The target was a TIGR02530 family flagellar biosynthesis protein from Bacillaceae.

Target sequence: MIDPNLPIQSKLQHHQIQPNVRQPARSETFSQLLQSERHQLTISKHANERLTQRGIQMNQAEWNTIHEKLKEAGKKGITDALVVTKSAALVANTKNQTIITALNRQEASSHIFTNINGTILLDS

Starting nanobody, numbered sequentially along the chain like the target: QVQLQESGGGLVQPGGSLRLSCAASGDSFDRYAFGWYRQAPGHQRELVAVKIILLEPGYTESVKGRFTISRDNARKMVYLQMNSLKPEDTAVYYCNAILFPDGIMGPGSPEYWGQGTQVTVSS

The two are predicted to dock like this:
Amino acid sequence: MIDPNLPIQSKLQHHQIQPNVRQPARSETFSQLLQSERHQLTISKHANERLTQRGIQMNQAEWNTIHEKLKEAGKKGITDALVVTKSAALVANTKNQTIITALNRQEASSHIFTNINGTILLDS
Amino acid sequence: QVQLQESGGGLVQPGGSLRLSCAASGDSFDRYAFGWYRQAPGHQRELVAVKIILLEPGYTESVKGRFTISRDNARKMVYLQMNSLKPEDTAVYYCNAILFPDGIMGPGSPEYWGQGTQVTVSS
């Protein structure tokens, strides 16, 4: 009763789960170098296709704002974010700064219940 | 910060309707995401409906098509219209607000709760 957080089925007898961290803790400088190499926002092929299908075009300033907000969200512990703008709803990963897909408004509301741990609202 | 007060609960027959209201007092109504949760005896509190600005409302599967969340910014009110009520909907219903001052809502965001209003669906 004290520990409610263990994934019960995935932990019982199998080693399919990789809960253990390896130890490649180089330095924060190394992590900073990796982040600087990935300073650009990545838009997945799937997300590009969905944006094109919906006729959604965003200018570079909008993408820059999304990028900065994803970095802020990552610092707050958000890993899987729903990004809501006036023109689009996007699913993004904060660790690798990637837009995974684009959603219509109905699809976005379903993601609130399942696959995200944070929401970023952009004030147009 | 915000203070929340629910009203509109009561006893209703199966198939009936109720409209829950949540009066929000305090600053910055526009900077909150609002939701309705419910807790039945012996169960954990569950999210029922959520309204984030710019999105269509979200609903848990068991209430889709029957419940409608809405907000009135001028009156600082949040509503839950509940139609086609079933005995399984019997619970204490709570209004919830989560602050997003920087446009980011996630772990650790300030969260506020009302005191709850009882909804009982029985013949």
């Amino acid at each position: 009763m004290i520990d409610p957080n263990l994934p019960i089925q995935s932990k019982l007898q199998h080693h399919q789960i990789q809960p253990n961290v390896r130890q490649p803790a180089r330095s924060e400088t190394f992590s900073q170098l990796l982040q600087s190499e990935r300073h650009q926002l990545t838009i997945s092929k799937h997300a590009n296709e969905r944006l094109t299908q919906r006729g959604i075009q965003m200018n570079q300033a909008e993408w820059n704002t999304i990028h900065e907000k994803l970095k802020e969200a990552g610092k707050k512990g958000i890993t899987d974010a729903l990004v809501v703008t006036k023109s689009a709803a996007l699913v993004a990963n904060t660790k690798n700064q990637t837009i995974i897909t684009a959603l219509n408004r109905q699809e976005a509301s379903s993601h609130i219940f399942t696959n995200i741990n944070g929401t970023i609202l952009l004030d147009s | 910060q915000v203070q929340l007060q629910e009203s509109g609960g009561g006893l209703v027959q199966p198939g009936g309707s109720l409209r829950l209201s949540c009066a929000a007092s305090g600053d910055s109504f526009d900077r909150y995401a609002f939701g309705w949760y419910r807790q039945a005896p012996g169960h954990q509190r569950e999210l029922v409906a959520v309204k984030i600005i710019l999105l269509e409302p979200g609903y848990t599967e068991s209430v889709k098509g029957r419940f409608t969340i809405s907000r009135d910014n001028a009156r600082k009110m949040v509503y839950l219209q509940m139609n086609s009520l079933k005995p399984e909907d019997t619970a204490v219903y709570y209004c919830n607000a989560i602050l997003f001052p920087d446009g980011i809502m996630g772990p650790g965001s300030p969260e506020y709760w009302g005191q709850g209003t009882q909804v009982t669906v029985s013949s």

All structures and all effects of sequence changes described here were computed, not measured.

The first trial changed the binder's Tyr59 to Trp, Phe100 to Met, Ile104 to Phe and Pro107 to Trp. Once these edits were introduced, the nanobody became a far weaker binder in the prediction. In CDR3 of the starting design, Phe100 had rested on the target's Leu121, and Ile104 had sat among its Lys69, Glu72, Ala73 and Ile120. Tyr59, in CDR2, and Pro107 had only grazed the surface. Three larger rings may have crowded the interface, but the variant could not be placed reliably on the target. The starting design remained the parent, the best design so far and the basis for the next edits.

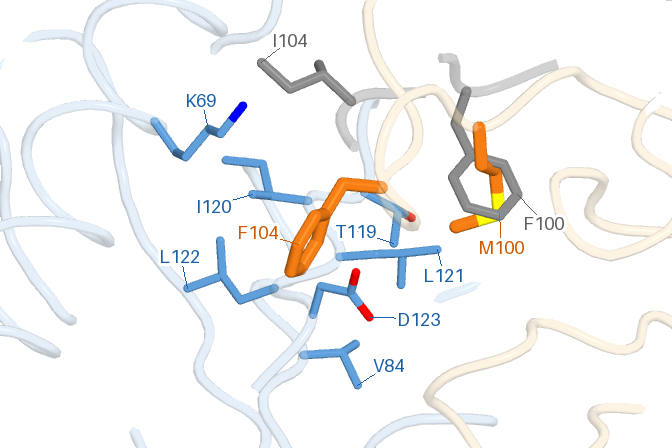
Ile104 to Phe and Phe100 to Met, overlaid on the parent's pose near target Lys69, Ile120 and Leu121, with old side chains gray, new ones orange and target residues blue. Each close-up shows one of several predicted models, with close polar atoms joined by dashes; the discussion ignores those that don't recur across predictions.

The second trial combined Val50 to Phe, Ile52 to Trp, Tyr59 to Val and Met105 to Asn. The predicted consequence for complex formation was a large loss, and the parent stayed. Val50 and Ile52 of CDR2 had covered a hydrophobic target patch made of Ile112, Phe113 and Leu121, while Met105 had formed a backbone-to-backbone hydrogen bond with the target's Thr119. Aromatic rings might not fit where compact aliphatic groups had lain, although no dependable pose emerged to test that idea.

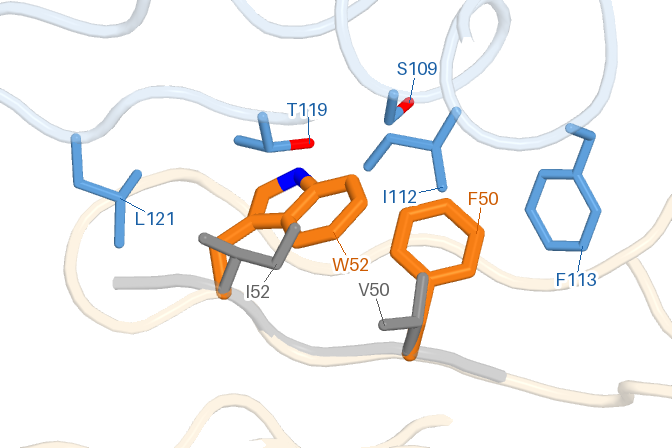
Ile52 to Trp and Val50 to Phe, overlaid on the parent's pose near target Ile112, Phe113 and Leu121.

Ile53 to Tyr, Glu56 to Asp, Phe100 to Ile and Gly103 to Ser were assessed together. The computed verdict was a large loss, and the set was dropped. Ile53 and Glu56 had made only glancing contacts. Phe100 and Gly103 had both engaged the target's Leu121, one through its ring and the other through a hydrogen bond between backbones. Disturbing both could have been costly, but the variant's position was uncertain and no single edit could be blamed.

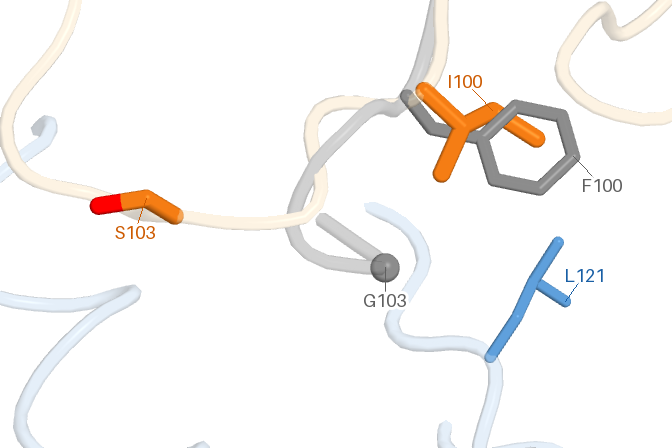
Phe100 to Ile and Gly103 to Ser, overlaid on the parent's pose beside target Leu121.

For Leu55 to Phe, Phe100 to Leu, Gly103 to Phe and Gly106 to Ala, predicted binding was greatly weakened relative to the parent, which was retained. Leu55 of CDR2 had lain against Val84 on a target strand, and Gly106 had brushed the target's Ile78, Asn117 and Gly118. Replacing two glycines both adds bulk and restricts the backbone, which may have changed the shape of CDR3. No trustworthy model of this complex was obtained.

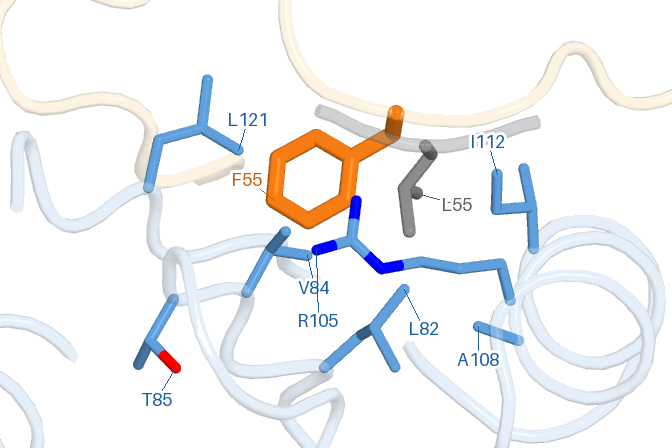
Leu55 to Phe, overlaid on the parent's pose near target Leu82, Val84 and Ile112.

The variant with Ile53 to Lys, Leu54 to Ile, Phe100 to Arg and Asp102 to Pro was estimated to have far lower affinity than the parent, and was set aside. The backbone of Leu54 had hydrogen-bonded to the target's Arg105. Asp102 had made a backbone hydrogen bond to the target's Lys69 and a salt bridge with its Lys76. The edits removed an acid near those lysines and put a charge where a ring had met Leu121. Either could have hurt, though the new contacts could not be established.

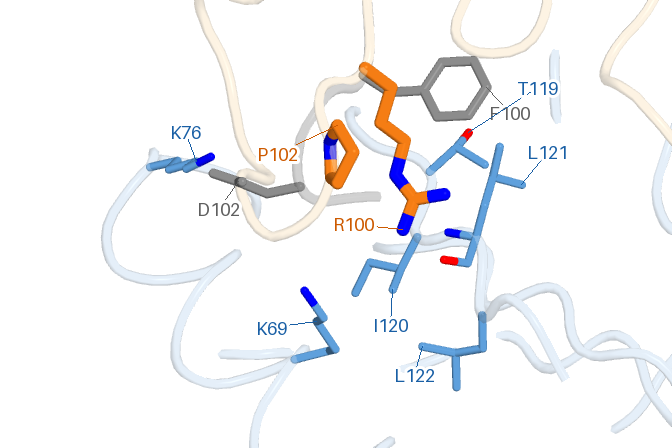
Phe100 to Arg and Asp102 to Pro, overlaid on the parent's pose near target Lys69, Lys76 and Leu121.

Once Ile104 to Val was introduced alone, the nanobody became a weaker binder in the model, so isoleucine stayed. It had nestled between the target's helical Lys69, Glu72 and Ala73 and the strand residue Ile120. Charged side chains such as lysine and glutamate have nonpolar stems that can line a site like this. Valine is one carbon shorter and probably filled the space less well, although its placement was uncertain.

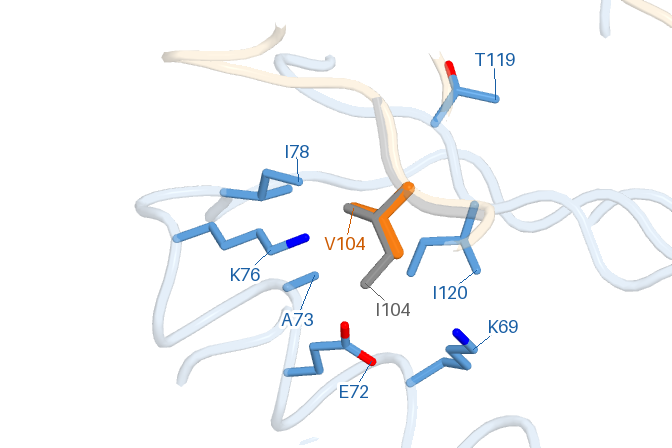
Ile104 to Val among target Lys69, Glu72, Ala73 and Ile120.

The next edit was Ile104 to Leu. Its predicted effect on complex formation was a large loss, and it was discarded. Leucine matches isoleucine in size and is similarly hydrophobic, but it branches one carbon farther from the backbone. It yielded no reliable pose. Taken with the valine result, this suggested that the site between helix and strand needed both the length and the branching of isoleucine.

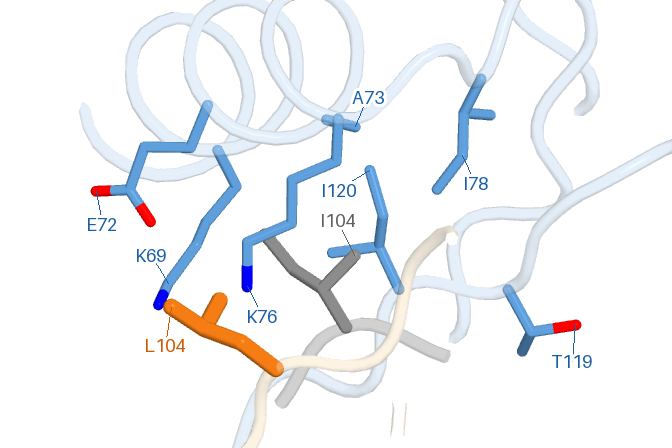
Ile104 to Leu, overlaid on the parent's pose among target Lys69, Glu72, Ala73 and Ile120.

Gly58 to Ala was assessed next, and the computed verdict was neutral. This CDR2 glycine had only skimmed the target's Ser109 and Phe113, whereas the new methyl group settled against both. At the same time, the binder's Val50 lost its contact with Phe113. One small contact may simply have replaced another, and the parent was unchanged.

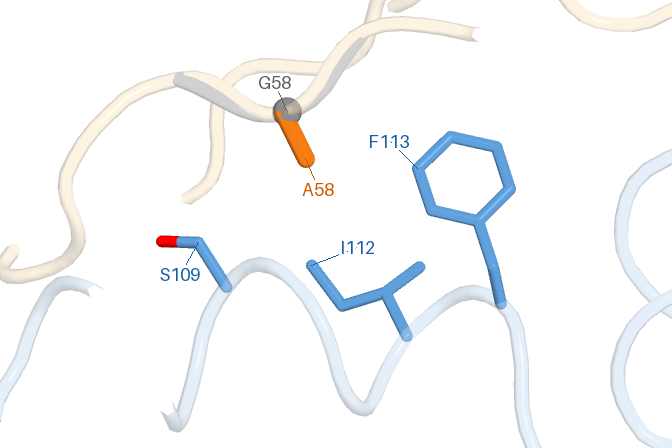
Gly58 to Ala near target Ser109, Ile112 and Phe113, with the parent overlaid on the variant's pose.

With Glu56 to Pro, predicted binding improved relative to the parent. The glutamate had made little contact with Arg105, Gln106 and Ser109 on a target helix. Proline lay against the first two, and its backbone hydrogen-bonded to Ser109. In CDR3, Met105 also gained packing against the target's Thr119. Proline's ring restricts backbone rotation, so it plausibly held CDR2 in a shape suited to the helix. This variant became the parent.

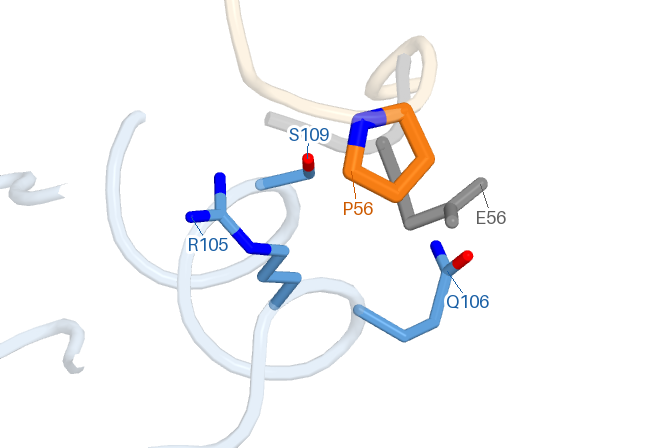
Glu56 to Pro beside target Arg105, Gln106 and Ser109.

The variant carrying Phe34 to Met, Ile53 to Pro, Gly58 to Lys and Pro101 to Glu was estimated to have far higher affinity than the parent, and all four edits were carried forward. Lys58 showed the most new contacts. It lay along the target's Ser109 and Ile112 and hydrogen-bonded to Thr114 and to the backbone of Ile112, as suits a long nonpolar stem with a polar tip. Pro53 pressed against the target's Leu121, which Ile53 had only grazed. Glu101 came just within reach of the target's Lys76, and position 34, in CDR1, made no lasting contact before or after.

Neighboring contacts shifted too. The binder's Leu55 gained Ile112 and its Phe100 gained Thr119, while Val50 lost Ile112, Ile52 lost Leu121 and Leu54 lost Asp123. Because the edits came together, the gain could not be assigned to any one of them.

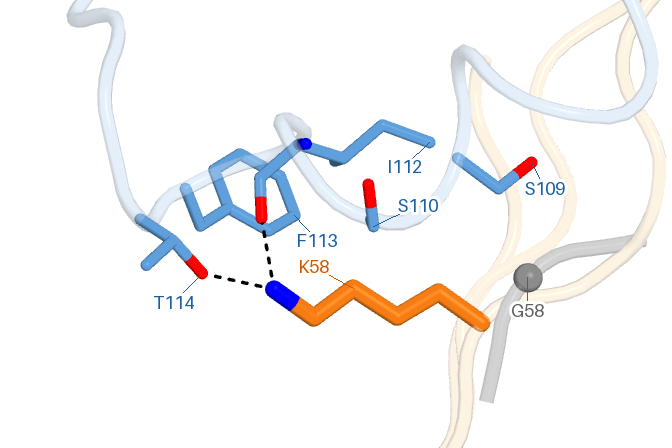
Gly58 to Lys beside target Ser109, Ile112 and Thr114.

Once Leu54 to Gly, Lys58 to Ala, Met105 to Leu and Pro107 to Ser were introduced, the nanobody was predicted to be a far weaker binder, and the parent stood. In that parent, Leu54 had rested on the target's Val84 and Met105 on its Phe113. Glycine offers no side chain for packing, and alanine cannot make the side-chain hydrogen bonds of Lys58. These were plausible costs, but the variant had no convincing pose in which to check them.

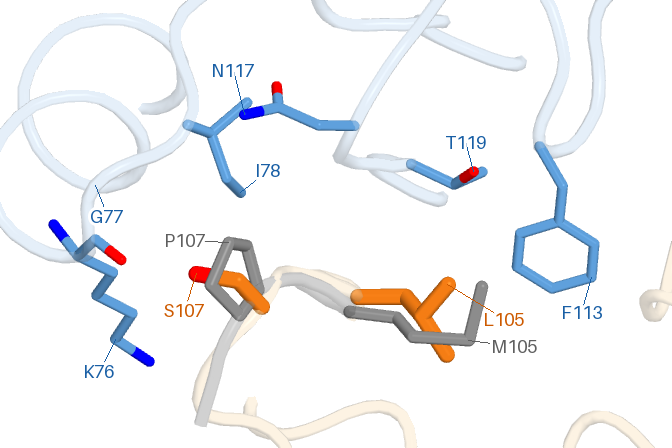
Met105 to Leu and Pro107 to Ser, overlaid on the parent's pose near target Ile78, Phe113 and Thr119.

Ser28 to Asn made essentially no difference to predicted complex formation and was not adopted. Neither side chain at this CDR1 position held a steady contact with the target, so exchanging one small polar group for another presumably had little to disturb.

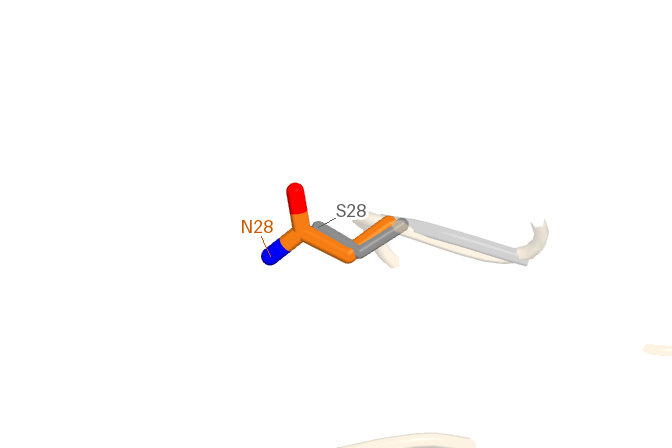
Ser28 to Asn, with no target residue close enough to be drawn.

Pro56 to Leu received a computed verdict of a loss, so proline was kept. Leucine preserved both the packing against the target's Gln106 and the backbone hydrogen bond to Ser109, and the binder's Leu54 gained a contact with Asp123. However, Lys58 lost its packing on Ser109 and its hydrogen bonds to Ile112 and Thr114. Proline's value therefore seemed to lie partly in positioning the rest of the loop.

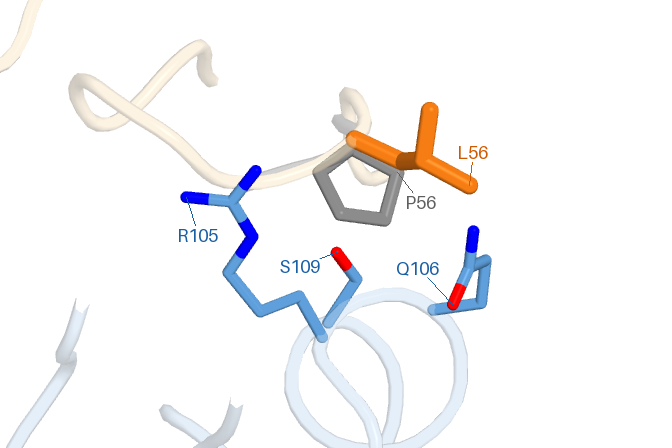
Pro56 to Leu beside target Arg105, Gln106 and Ser109.

For Ile52 to Phe, Leu54 to Tyr, Lys58 to Arg and Pro107 to Phe, modelled binding was much weakened, and the parent was retained. Ile52 and Lys58 had both touched the target's Ile112, and Leu54 had touched its Val84. Every replacement was larger, and arginine, although still positive, ends in a broad, flat group. Crowding was a possible explanation, but the complex could not be modelled with confidence.

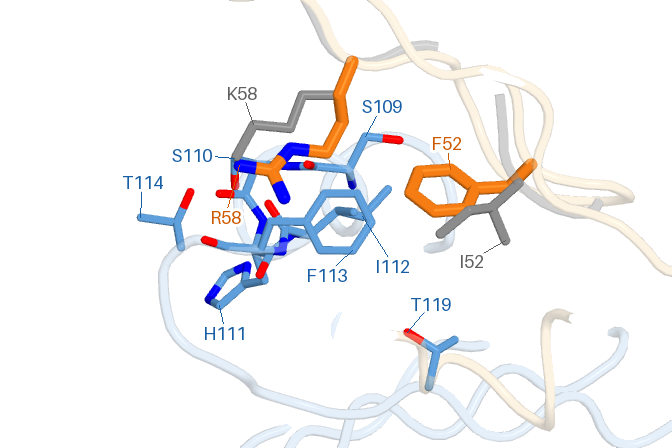
Lys58 to Arg and Ile52 to Phe, overlaid on the parent's pose near target Ser109, Ile112 and Thr114.

The variant with Val50 to Ile, Ile52 to Gln, Gly103 to Ala and Pro107 to Leu had an estimated affinity far below the parent's and went no further. Glutamine brought a polar amide to a position that had faced the target's Ile112. The other edits added bulk beside its Phe113, beside its Leu121, and near Lys76, Gly77, Ile78 and Asn117, which Pro107 had lightly touched. Without a credible pose or separate trials, the cause remained open.

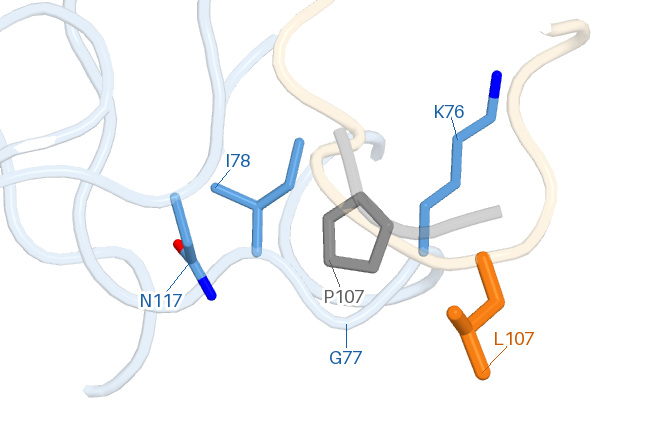
Pro107 to Leu, overlaid on the parent's pose near target Lys76, Gly77, Ile78 and Asn117.

Once Glu111 to Ser was introduced, the nanobody became neither a tighter nor a weaker binder in the prediction, and the parent stayed. This CDR3 position had no persistent target contact with either residue, so its negative charge appeared to contribute little.

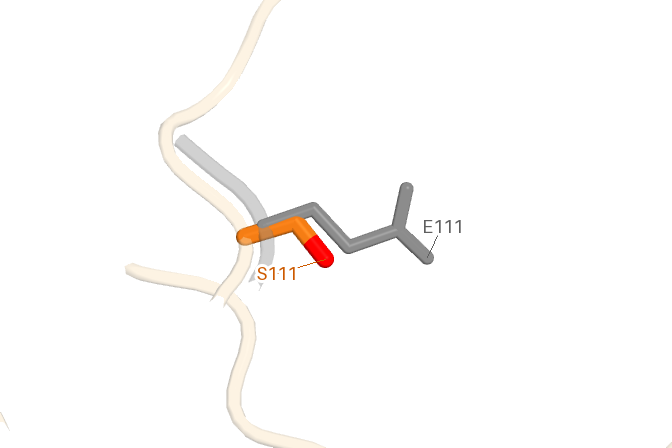
Glu111 to Ser, with no target residue near enough to be shown.

The predicted consequence of Pro56 to Asp was a loss, and the edit was rejected. Aspartate only brushed the target's Gln106 and Ser109, and the backbone hydrogen bond to Ser109 disappeared. The binder's Lys58 again lost both of its hydrogen bonds. Glutamate, leucine and aspartate had each fared worse than proline here, which pointed to backbone shape as more important than charge or hydrophobicity.

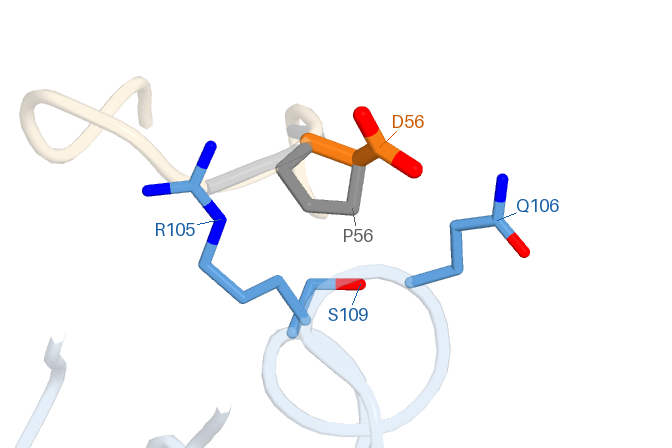
Pro56 to Asp beside target Arg105, Gln106 and Ser109.

Gly103 to Tyr was assessed alone. The computed verdict was a large loss, and glycine stayed. The backbone hydrogen bond with the target's Leu121 survived, but over in CDR2, Leu55 lost contact with the target's Arg105 and Lys58 lost its bonds to Ile112 and Thr114. Accommodating the ring may have shifted the binder on the target. Serine, phenylalanine and alanine at this position had also appeared in poorly performing variants, though always alongside other edits.

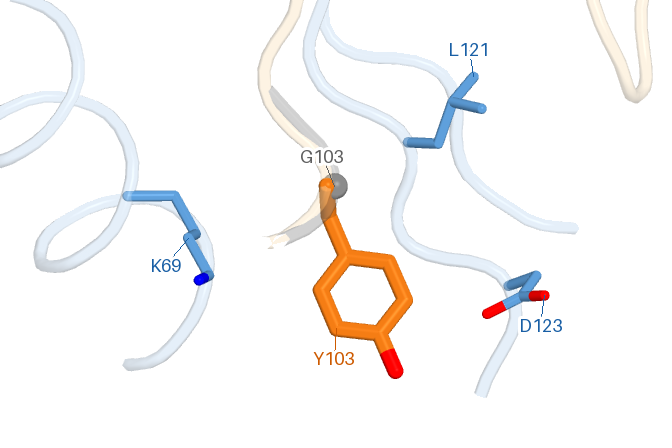
Gly103 to Tyr near target Lys69, Leu121 and Asp123.

The best design overall carried Phe34 to Met, Ile53 to Pro, Glu56 to Pro, Gly58 to Lys and Pro101 to Glu. It was predicted to bind far better than the starting nanobody, with a confidently modelled interface.

Final sequence: QVQLQESGGGLVQPGGSLRLSCAASGDSFDRYAMGWYRQAPGHQRELVAVKIPLLPPKYTESVKGRFTISRDNARKMVYLQMNSLKPEDTAVYYCNAILFEDGIMGPGSPEYWGQGTQVTVSS

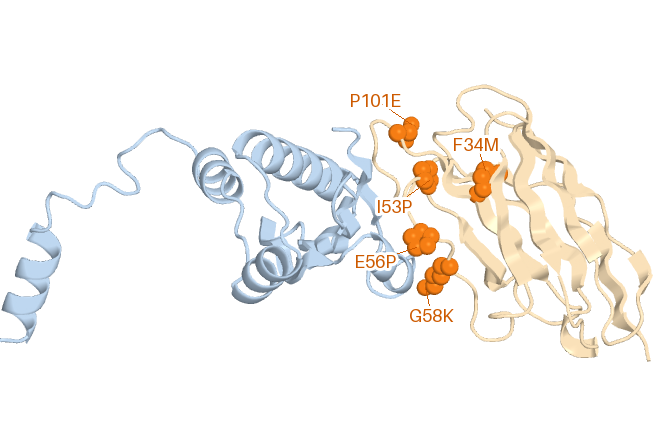
The whole final complex, with the target pale blue, the binder pale orange and side chains that differ from the start as orange spheres.

Against this target, the predictions favored a CDR3 that paired with the exposed strand, through backbone hydrogen bonds from Gly103 to the target's Leu121 and from Met105 to its Thr119. Between them, position 104 called for isoleucine, fitted among the target's Lys69, Glu72, Ala73 and Ile120. Phe100 covered Thr119 and Leu121, and the backbone of Asp102 bonded to Lys69.

In CDR2, the favored design placed nonpolar side chains of modest size at positions 50 and 52 to 55, against the target's Val84, Ile112, Phe113 and Leu121. It had proline at 56, against Gln106 and Ser109, and lysine at 58, reaching Thr114 and the backbone of Ile112. Of these, only Pro56 was supported by single edits.

The predictions argued against even conservative replacements of Ile104, against bulk at Gly103, and against giving up Pro56. Sets of edits that added aromatic rings to the interface also fared badly, while changes at the noncontacting positions 28 and 111 offered no predicted gain.